# Substitutions in a minibinder against a DUF433 protein

The target is a DUF433 domain-containing protein from the Terrabacteria group.

Target sequence: MQVEDHFNFLRPDDIRLQGSRIGIETILYEYLFRARTPEEIANYTSLTLEQVYATILYYLHNKEAVGQYITEGLEWGEKMREEQRRNPSTVHKKIRKLRAERDARRKADANPVSL

Starting binder sequence: MSLKGKSKKELLKELIKALKEIAGGIVAKPFIEDLEEMVKDEPEKFIELIDDDKEEIEKYIKILKKAPSAALPGISREDKKEAIEYLKAIKEAL

Backbone model:
Amino acid sequence: MQVEDHFNFLRPDDIRLQGSRIGIETILYEYLFRARTPEEIANYTSLTLEQVYATILYYLHNKEAVGQYITEGLEWGEKMREEQRRNPSTVHKKIRKLRAERDARRKADANPVSL
Amino acid sequence: MSLKGKSKKELLKELIKALKEIAGGIVAKPFIEDLEEMVKDEPEKFIELIDDDKEEIEKYIKILKKAPSAALPGISREDKKEAIEYLKAIKEAL
Repeated sequence: MQVEDHFNFLRPDDIRLQGSRIGIETILYEYLFRARTPEEIANYTSLTLEQVYATILYYLHNKEAVGQYITEGLEWGEKMREEQRRNPSTVHKKIRKLRAERDARRKADANPVSL
Repeated sequence: MSLKGKSKKELLKELIKALKEIAGGIVAKPFIEDLEEMVKDEPEKFIELIDDDKEEIEKYIKILKKAPSAALPGISREDKKEAIEYLKAIKEAL
């Protein structure tokens, strides 16, 4: 019985628990970056404790490859969010303009011109 | 799952919900916060804005398709696939 028997290797970037929609990255994010216990993770995901420990063991046996998979994905997400902050979309710019107009109306309504 | 018969205001609320479910990975929080506030306060102005800019929905669909699984670590891969199909359906309905 090998630890890999617990997983469904759909693609190089898509490794799931056998019989589940949950990917190893969901478990490993909670374990590695949120310092959750295996019991907490099992409760959160509704997985068995065996499935959670199998995922951790698989990571420990493949630290470089799985670690790179997790780290590169998290960094990709941060790069996307930062790019959006630095270069707001046309829609986001229009929304900001509408907010500024609303705020100006609210300020004018709260401090009407006295005659 | 059914978007049939929804008004444009209801469809835009579904879009915001879909973006929030994805947002923890790829969509910047200030955009989502500004979007939510405008839909709450002045939905008619927002409906007109989004009706003319359906390309924004397609942009997020393209980003989702390229995202590695680990960029979205709270969202199952099936949920990601369903979210893409849902965004496509909203775009078509608008």

Every structure, gain, loss and tie described here is computed rather than measured.

1. Binder Ala28 to Pro. In the starting design, the first baseline, this loop alanine rests against target Gln84 and hydrogen-bonds to it through the backbone. Predicted recognition of the target is intact in this variant. Proline contacts target Arg81, Gln84 and Arg85, but losing that hydrogen bond and others elsewhere may offset the gain. The baseline stays.

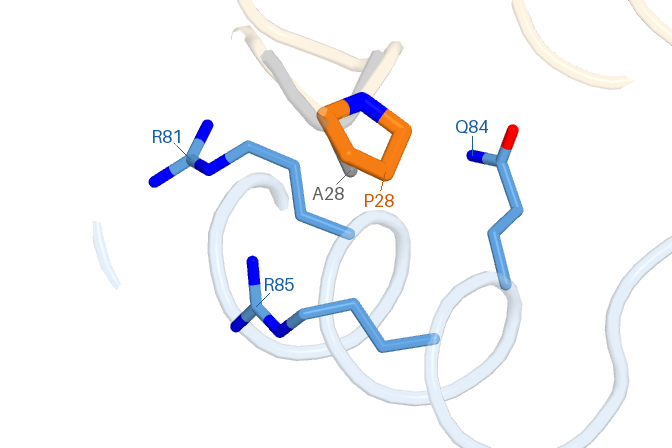
Ala28 to Pro, with the old side chain gray, the new one orange, and target Arg81, Gln84 and Arg85 blue. Each close-up shows one of several predicted models, with close polar atoms joined by dashes; the text goes by what most predictions agree on, which may be fewer bonds.

2. Binder Asp79 to Met. The aspartate, in helix 4, has no steady target contact. The variant is expected to lose affinity. It cannot be placed reliably on the target, and the contacts do not explain why.

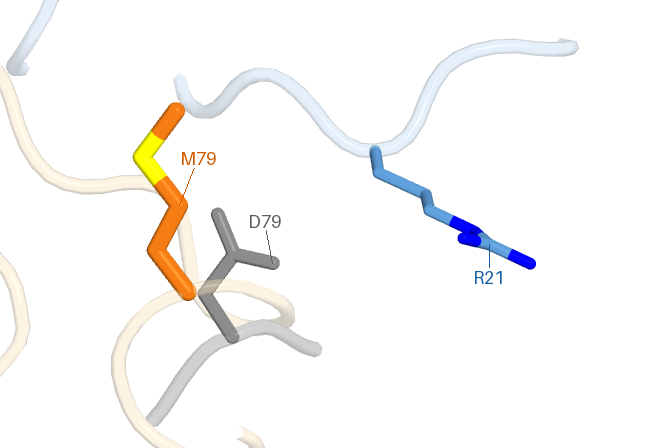
Asp79 to Met, with target Arg21.

3. Binder Ser76 to Asn. This loop serine only grazes target Arg21. Note: the substitution is expected to weaken the complex. No dependable binding arrangement emerges, so the cause stays open.

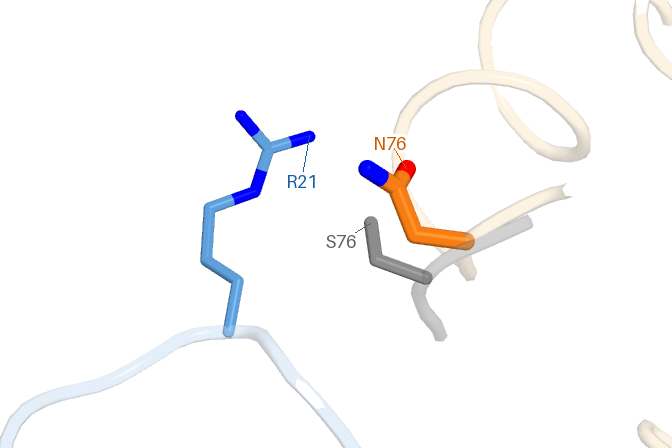
Ser76 to Asn, overlaid on the baseline pose, with target Arg21.

4. Binder Glu78 to Pro. The glutamate, in helix 4, forms a salt bridge with target Arg16 and lies against Arg21. For predicted binding, the substitution is detrimental. The variant's placement is uncertain; proline removes the charge and may disturb the helix.

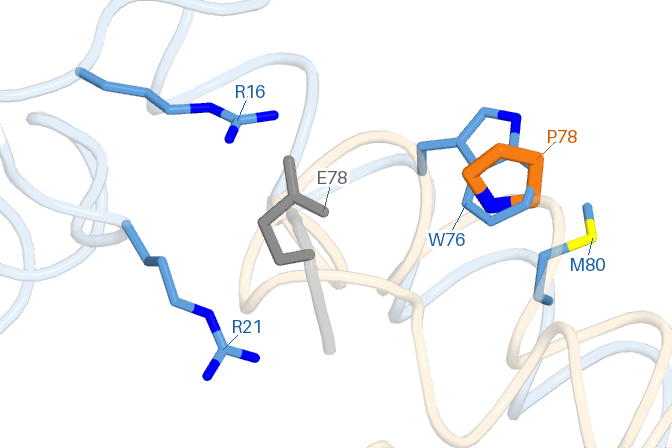
Glu78 to Pro, overlaid on the baseline pose, with target Arg16 and Arg21.

5. Binder Ala70 to Asn. This loop alanine touches target Glu25 and Tyr69. With asparagine, the modelled binder appears to bind more tightly. It keeps both contacts and adds hydrogen bonds to the backbones of target Asp13 and Tyr69, which probably help anchor the loop. This variant becomes the baseline.

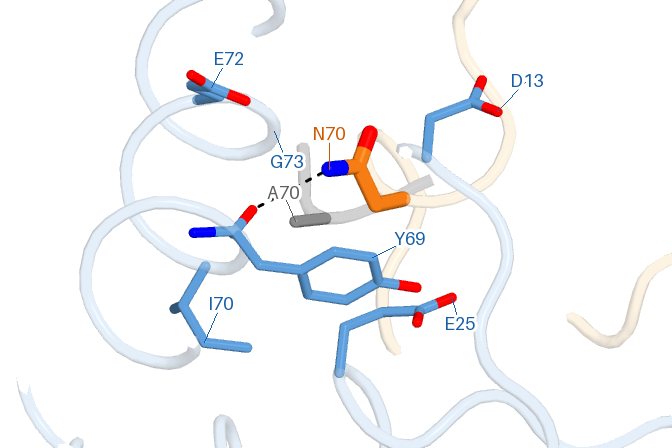
Ala70 to Asn, with target Asp13, Glu25 and Tyr69.

6. Binder Pro73 to Gly. The loop proline sits against target Glu25 and Tyr29. Predicted recognition is much poorer in this variant. No reliable pose is found; glycine removes the ring's packing surface and likely loosens the loop.

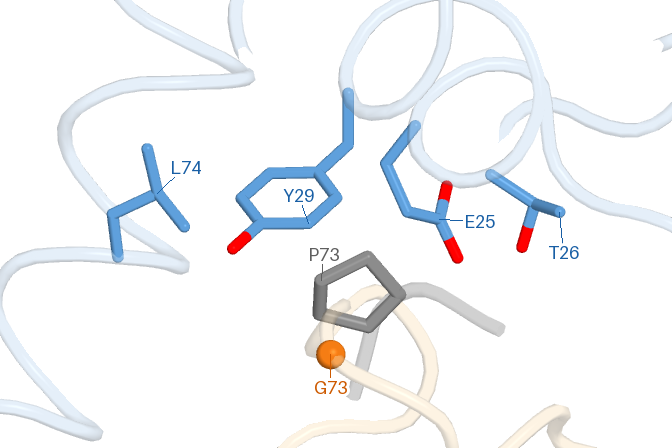
Pro73 to Gly, overlaid on the baseline pose, with target Glu25, Thr26, Tyr29 and Leu74.

7. Binder Ala28 to Pro, now alongside Asn70. The alanine still touches and hydrogen-bonds to target Gln84. The variant is predicted to gain a great deal of affinity. Proline again meets target Arg81, Gln84 and Arg85, and this time binder Leu72 gains a backbone hydrogen bond with target Gly73 and contact with Trp76. Given the tie in variant 1, the benefit seems to depend on Asn70. The new baseline carries both substitutions.

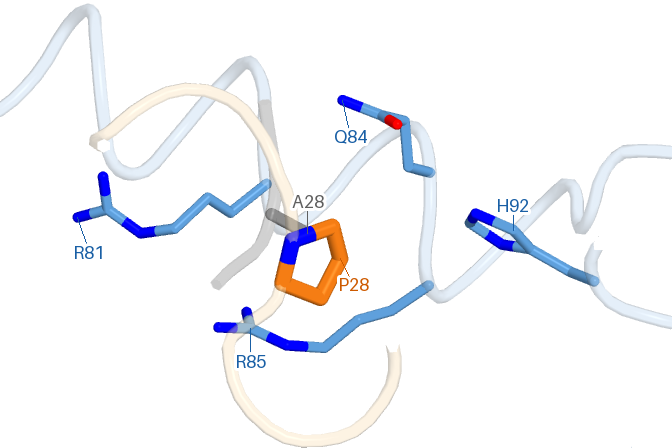
Ala28 to Pro, with target Arg81, Gln84, Arg85 and His92.

8. Binder Asn70 to His. The asparagine contacts target Asp13 and Tyr69 and hydrogen-bonds to both backbones. Note: histidine is expected to weaken the complex greatly. Those bonds survive and contacts with target Glu25 and Gly73 appear, but binder Leu72 loses its hold on target Gly73 and Trp76. The larger ring may displace the neighbouring loop residues.

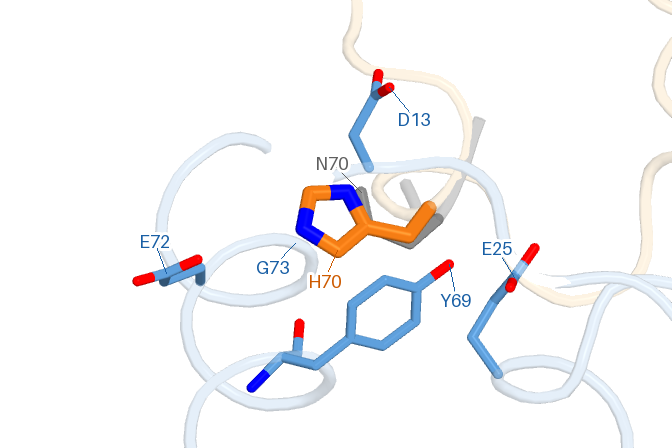
Asn70 to His, with target Asp13, Glu25, Tyr69 and Gly73.

9. Binder Pro28 to Leu. The proline lies against target Arg81, Gln84 and Arg85. For computed binding, leucine is detrimental. It merely brushes Gln84, and the backbone hydrogen bonds from binder residues 25 to 27 rearrange. The compact, rigid ring probably seats this loop better.

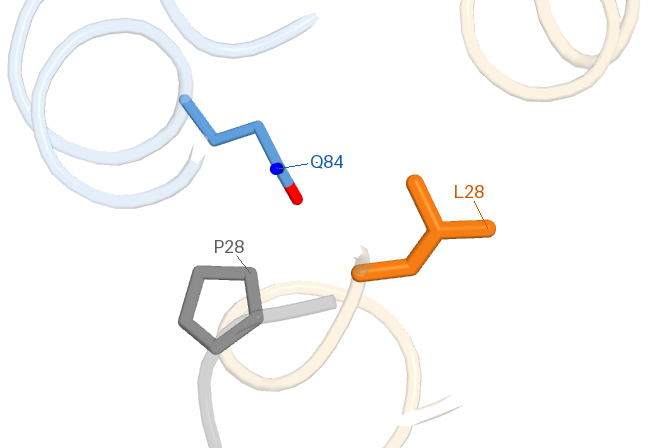
Pro28 to Leu, with the baseline overlaid on the variant's pose beside target Gln84.

10. Binder Tyr60 to Phe. The tyrosine, in helix 3, lightly touches target Gln84 and His92. With phenylalanine, the modelled binder appears to bind far less tightly. The His92 contact disappears, and binder Leu72 again loses target Gly73 and Trp76. Only a hydroxyl is removed, so a polar interaction with His92 may matter more than the light contact suggests.

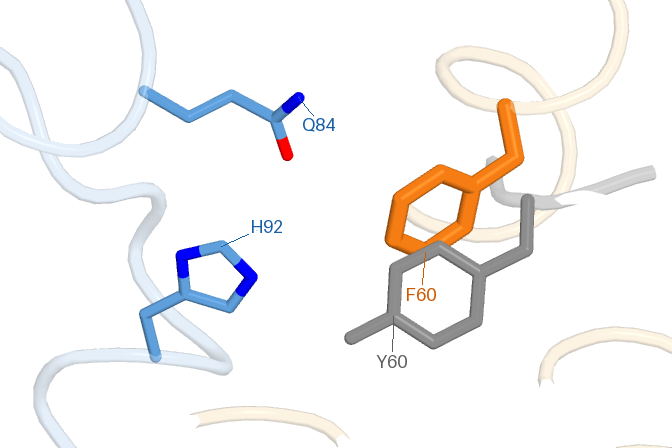
Tyr60 to Phe, with target Gln84 and His92.

11. Binder Leu49 to Val. The leucine, in helix 3, leans on target Lys94. Predicted recognition is essentially intact. Valine touches target Val91 and Lys94, so a smaller hydrophobic residue seems sufficient. The baseline keeps leucine.

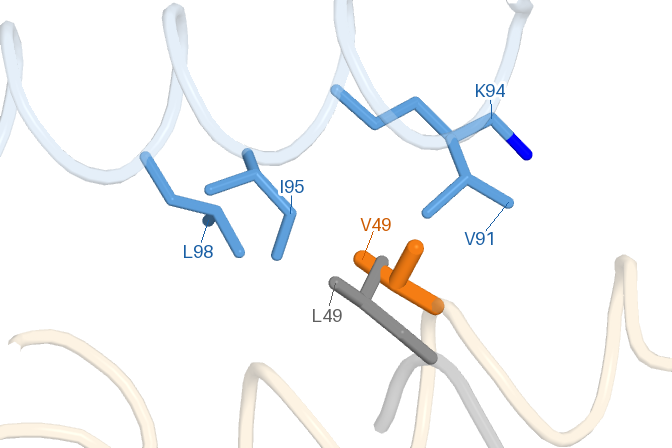
Leu49 to Val, with target Val91, Lys94, Ile95 and Leu98.

12. Binder Asn70 to Thr. The asparagine links the backbones of target Asp13 and Tyr69. The variant is expected to lose much of its affinity. Threonine touches target Glu25 and Tyr69 but makes neither hydrogen bond, perhaps because its short, branched side chain has the wrong geometry.

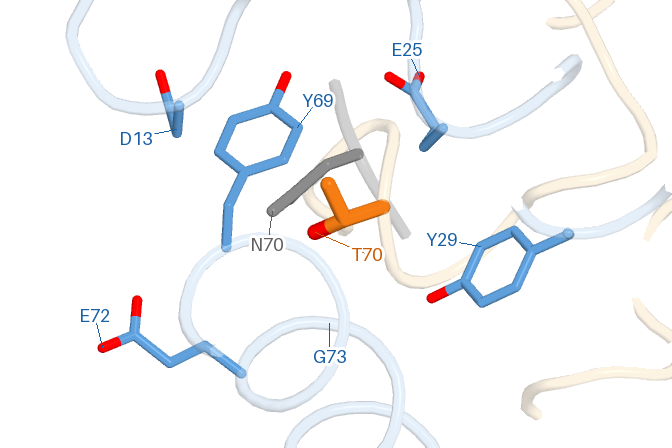
Asn70 to Thr, with target Asp13, Glu25 and Tyr69.

13. Binder Asp53 to Ile. The aspartate, in helix 3, only skims target Val91. Note: isoleucine is expected to strengthen the complex. Its own contact stays marginal, while binder Asp52 gains contact with target Val91 and binder Ile26 with target Met80. A nonpolar residue may be a better neighbour for the valine, though the contacts explain little. Ile53 joins the baseline.

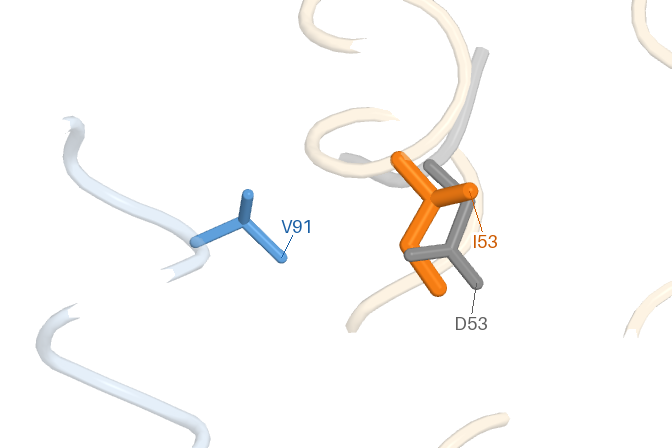
Asp53 to Ile, with target Val91.

14. Binder Pro68 to Gln. This loop proline contacts target Asp13 and Trp76. For predicted binding, the substitution is strongly detrimental. Glutamine finds no lasting partner, and binder Ser69 loses its backbone hydrogen bond to target Asp13. The ring likely supplies both packing and loop shape.

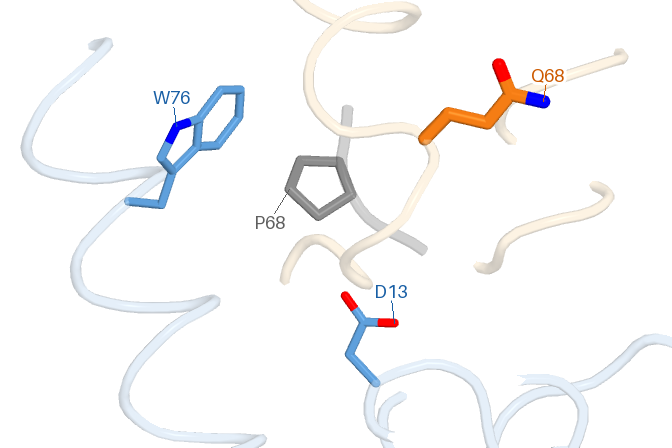
Pro68 to Gln, with target Asp13 and Trp76.

15. Binder Pro73 to Val. The proline now nestles among target Glu25, Tyr29, Gly73 and Leu74. With valine, the binder is predicted to bind far less tightly. Valine meets target Trp76 instead, and binder Pro28 loses target Arg81 and Arg85. As with glycine, removing the ring seems to unsettle the binder's placement.

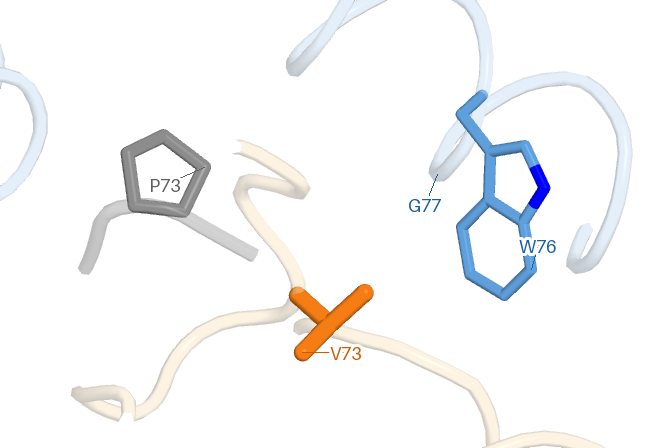
Pro73 to Val, with the baseline overlaid on the variant's pose beside target Trp76 and Gly77.

16. Binder Asn70 back to Ala. The asparagine hydrogen-bonds to target Asp13 and Tyr69. Computed recognition is much poorer in this variant. Alanine touches target Ile70 and Gly73 and forms neither bond, which supports the anchoring role inferred in variant 5.

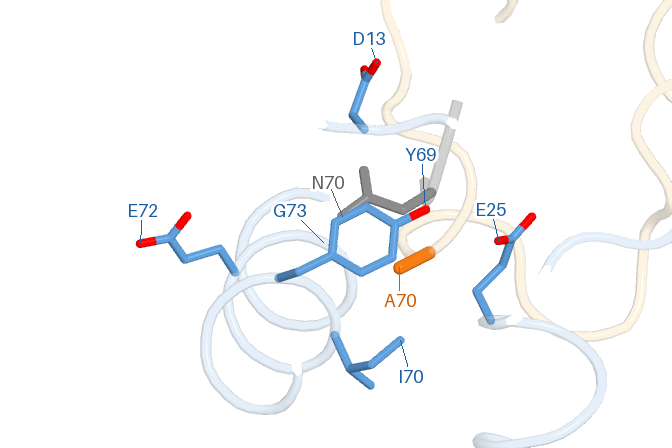
Asn70 to Ala, with target Asp13, Tyr69, Ile70 and Gly73.

17. Binder Asp34 to Ala. The aspartate, in helix 2, forms a salt bridge with target Arg99. The variant is predicted to roughly keep the baseline's affinity. Alanine still touches Arg99, and nearby binder Glu37 may provide enough charge pairing. The baseline retains Asp34.

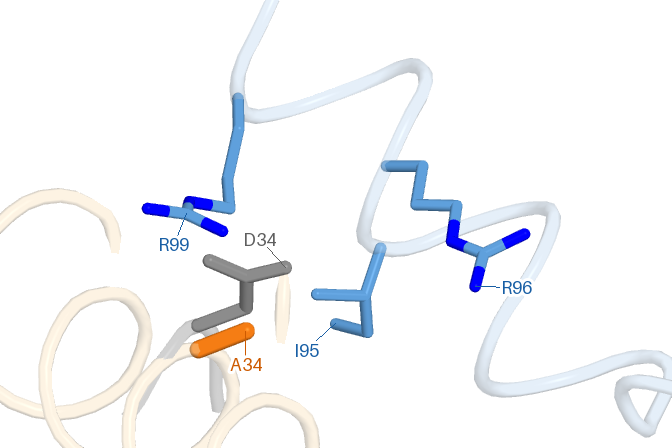
Asp34 to Ala, with target Ile95, Arg96 and Arg99.

18. Binder Ser69 to Asp. The loop serine touches and hydrogen-bonds to target Asp13 and Asp14. Note: the substitution is expected to weaken the complex sharply. The new carboxylate pairs with target Arg11 but sits close to both target aspartates, and repulsion probably outweighs the salt bridge.

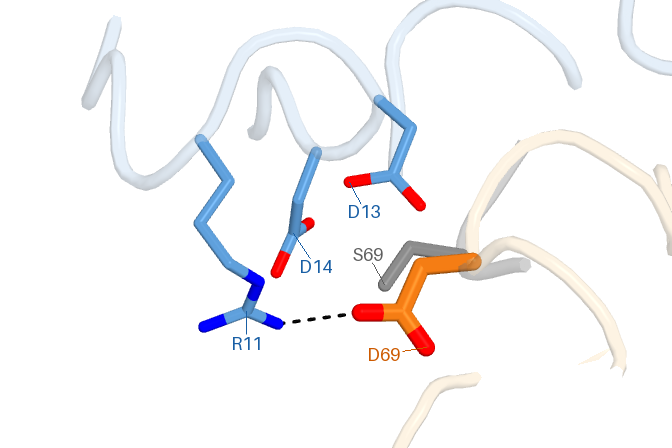
Ser69 to Asp, with target Arg11, Asp13 and Asp14.

19. Binder Leu49 to Phe. The leucine rests on target Lys94. For predicted binding, the substitution is about neutral. Phenylalanine also reaches target Ile95 and Leu98 without evident benefit; as with valine, the site seems tolerant of size. The baseline is unchanged.

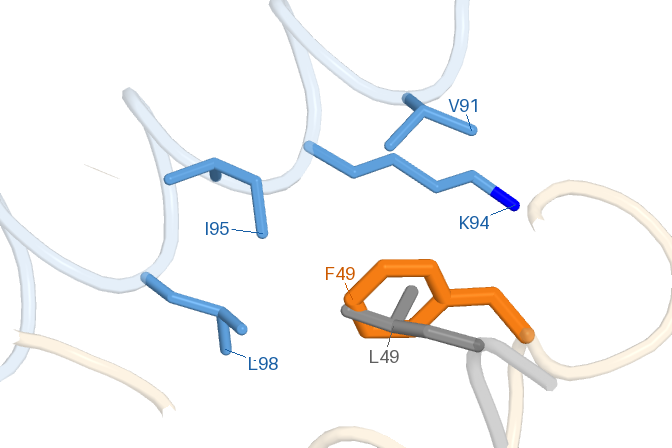
Leu49 to Phe, with target Val91, Lys94, Ile95 and Leu98.

The best design is variant 13, which combines Ala28 to Pro, Asp53 to Ile and Ala70 to Asn. It is predicted to bind far better than the starting design, with a confidently modelled interface.

Final binder sequence: MSLKGKSKKELLKELIKALKEIAGGIVPKPFIEDLEEMVKDEPEKFIELIDDIKEEIEKYIKILKKAPSNALPGISREDKKEAIEYLKAIKEAL

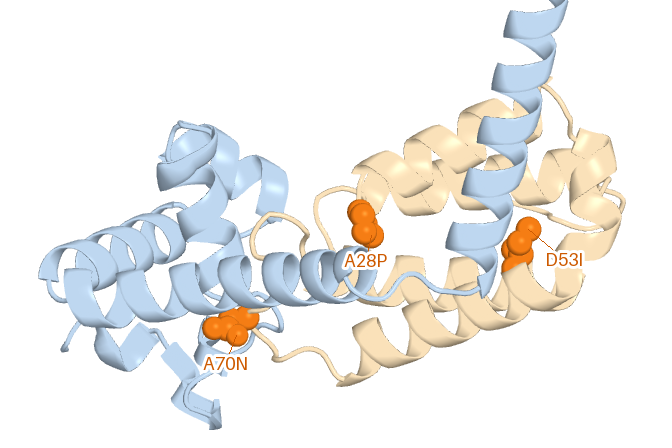
The final complex, with the target pale blue, the binder pale orange and the side chains that differ from the start as orange spheres.

The predictions favor a precisely shaped binder loop from positions 68 to 73. It needs Pro68 against target Trp76, Pro73 against target Tyr29 and Leu74, and an uncharged hydrogen-bonding serine at 69 beside target Asp13 and Asp14. Binder position 70 prefers asparagine, which bonds to the target backbone while leaving its neighbours in place. Elsewhere on the binder, the predictions favor proline at 28 when Asn70 is present, isoleucine over aspartate at 53, and tyrosine at 60, which hydrogen-bonds to target His92 in the final model.

Binder Phe31, Met38 and Phe46 cover the hydrophobic strip of target Val91, Ile95 and Leu98, while binder Glu37, Asp41 and Glu42 pair with target arginines, although none of these positions is varied here. Binder position 49 accepts smaller or larger hydrophobic residues, and 34 can do without its charge. The changes to avoid are replacing the interface prolines, placing an acid at 69, putting alanine, threonine or histidine at 70, and removing the hydroxyl at 60. Asparagine at 76, proline at 78 and methionine at 79 are also disfavored.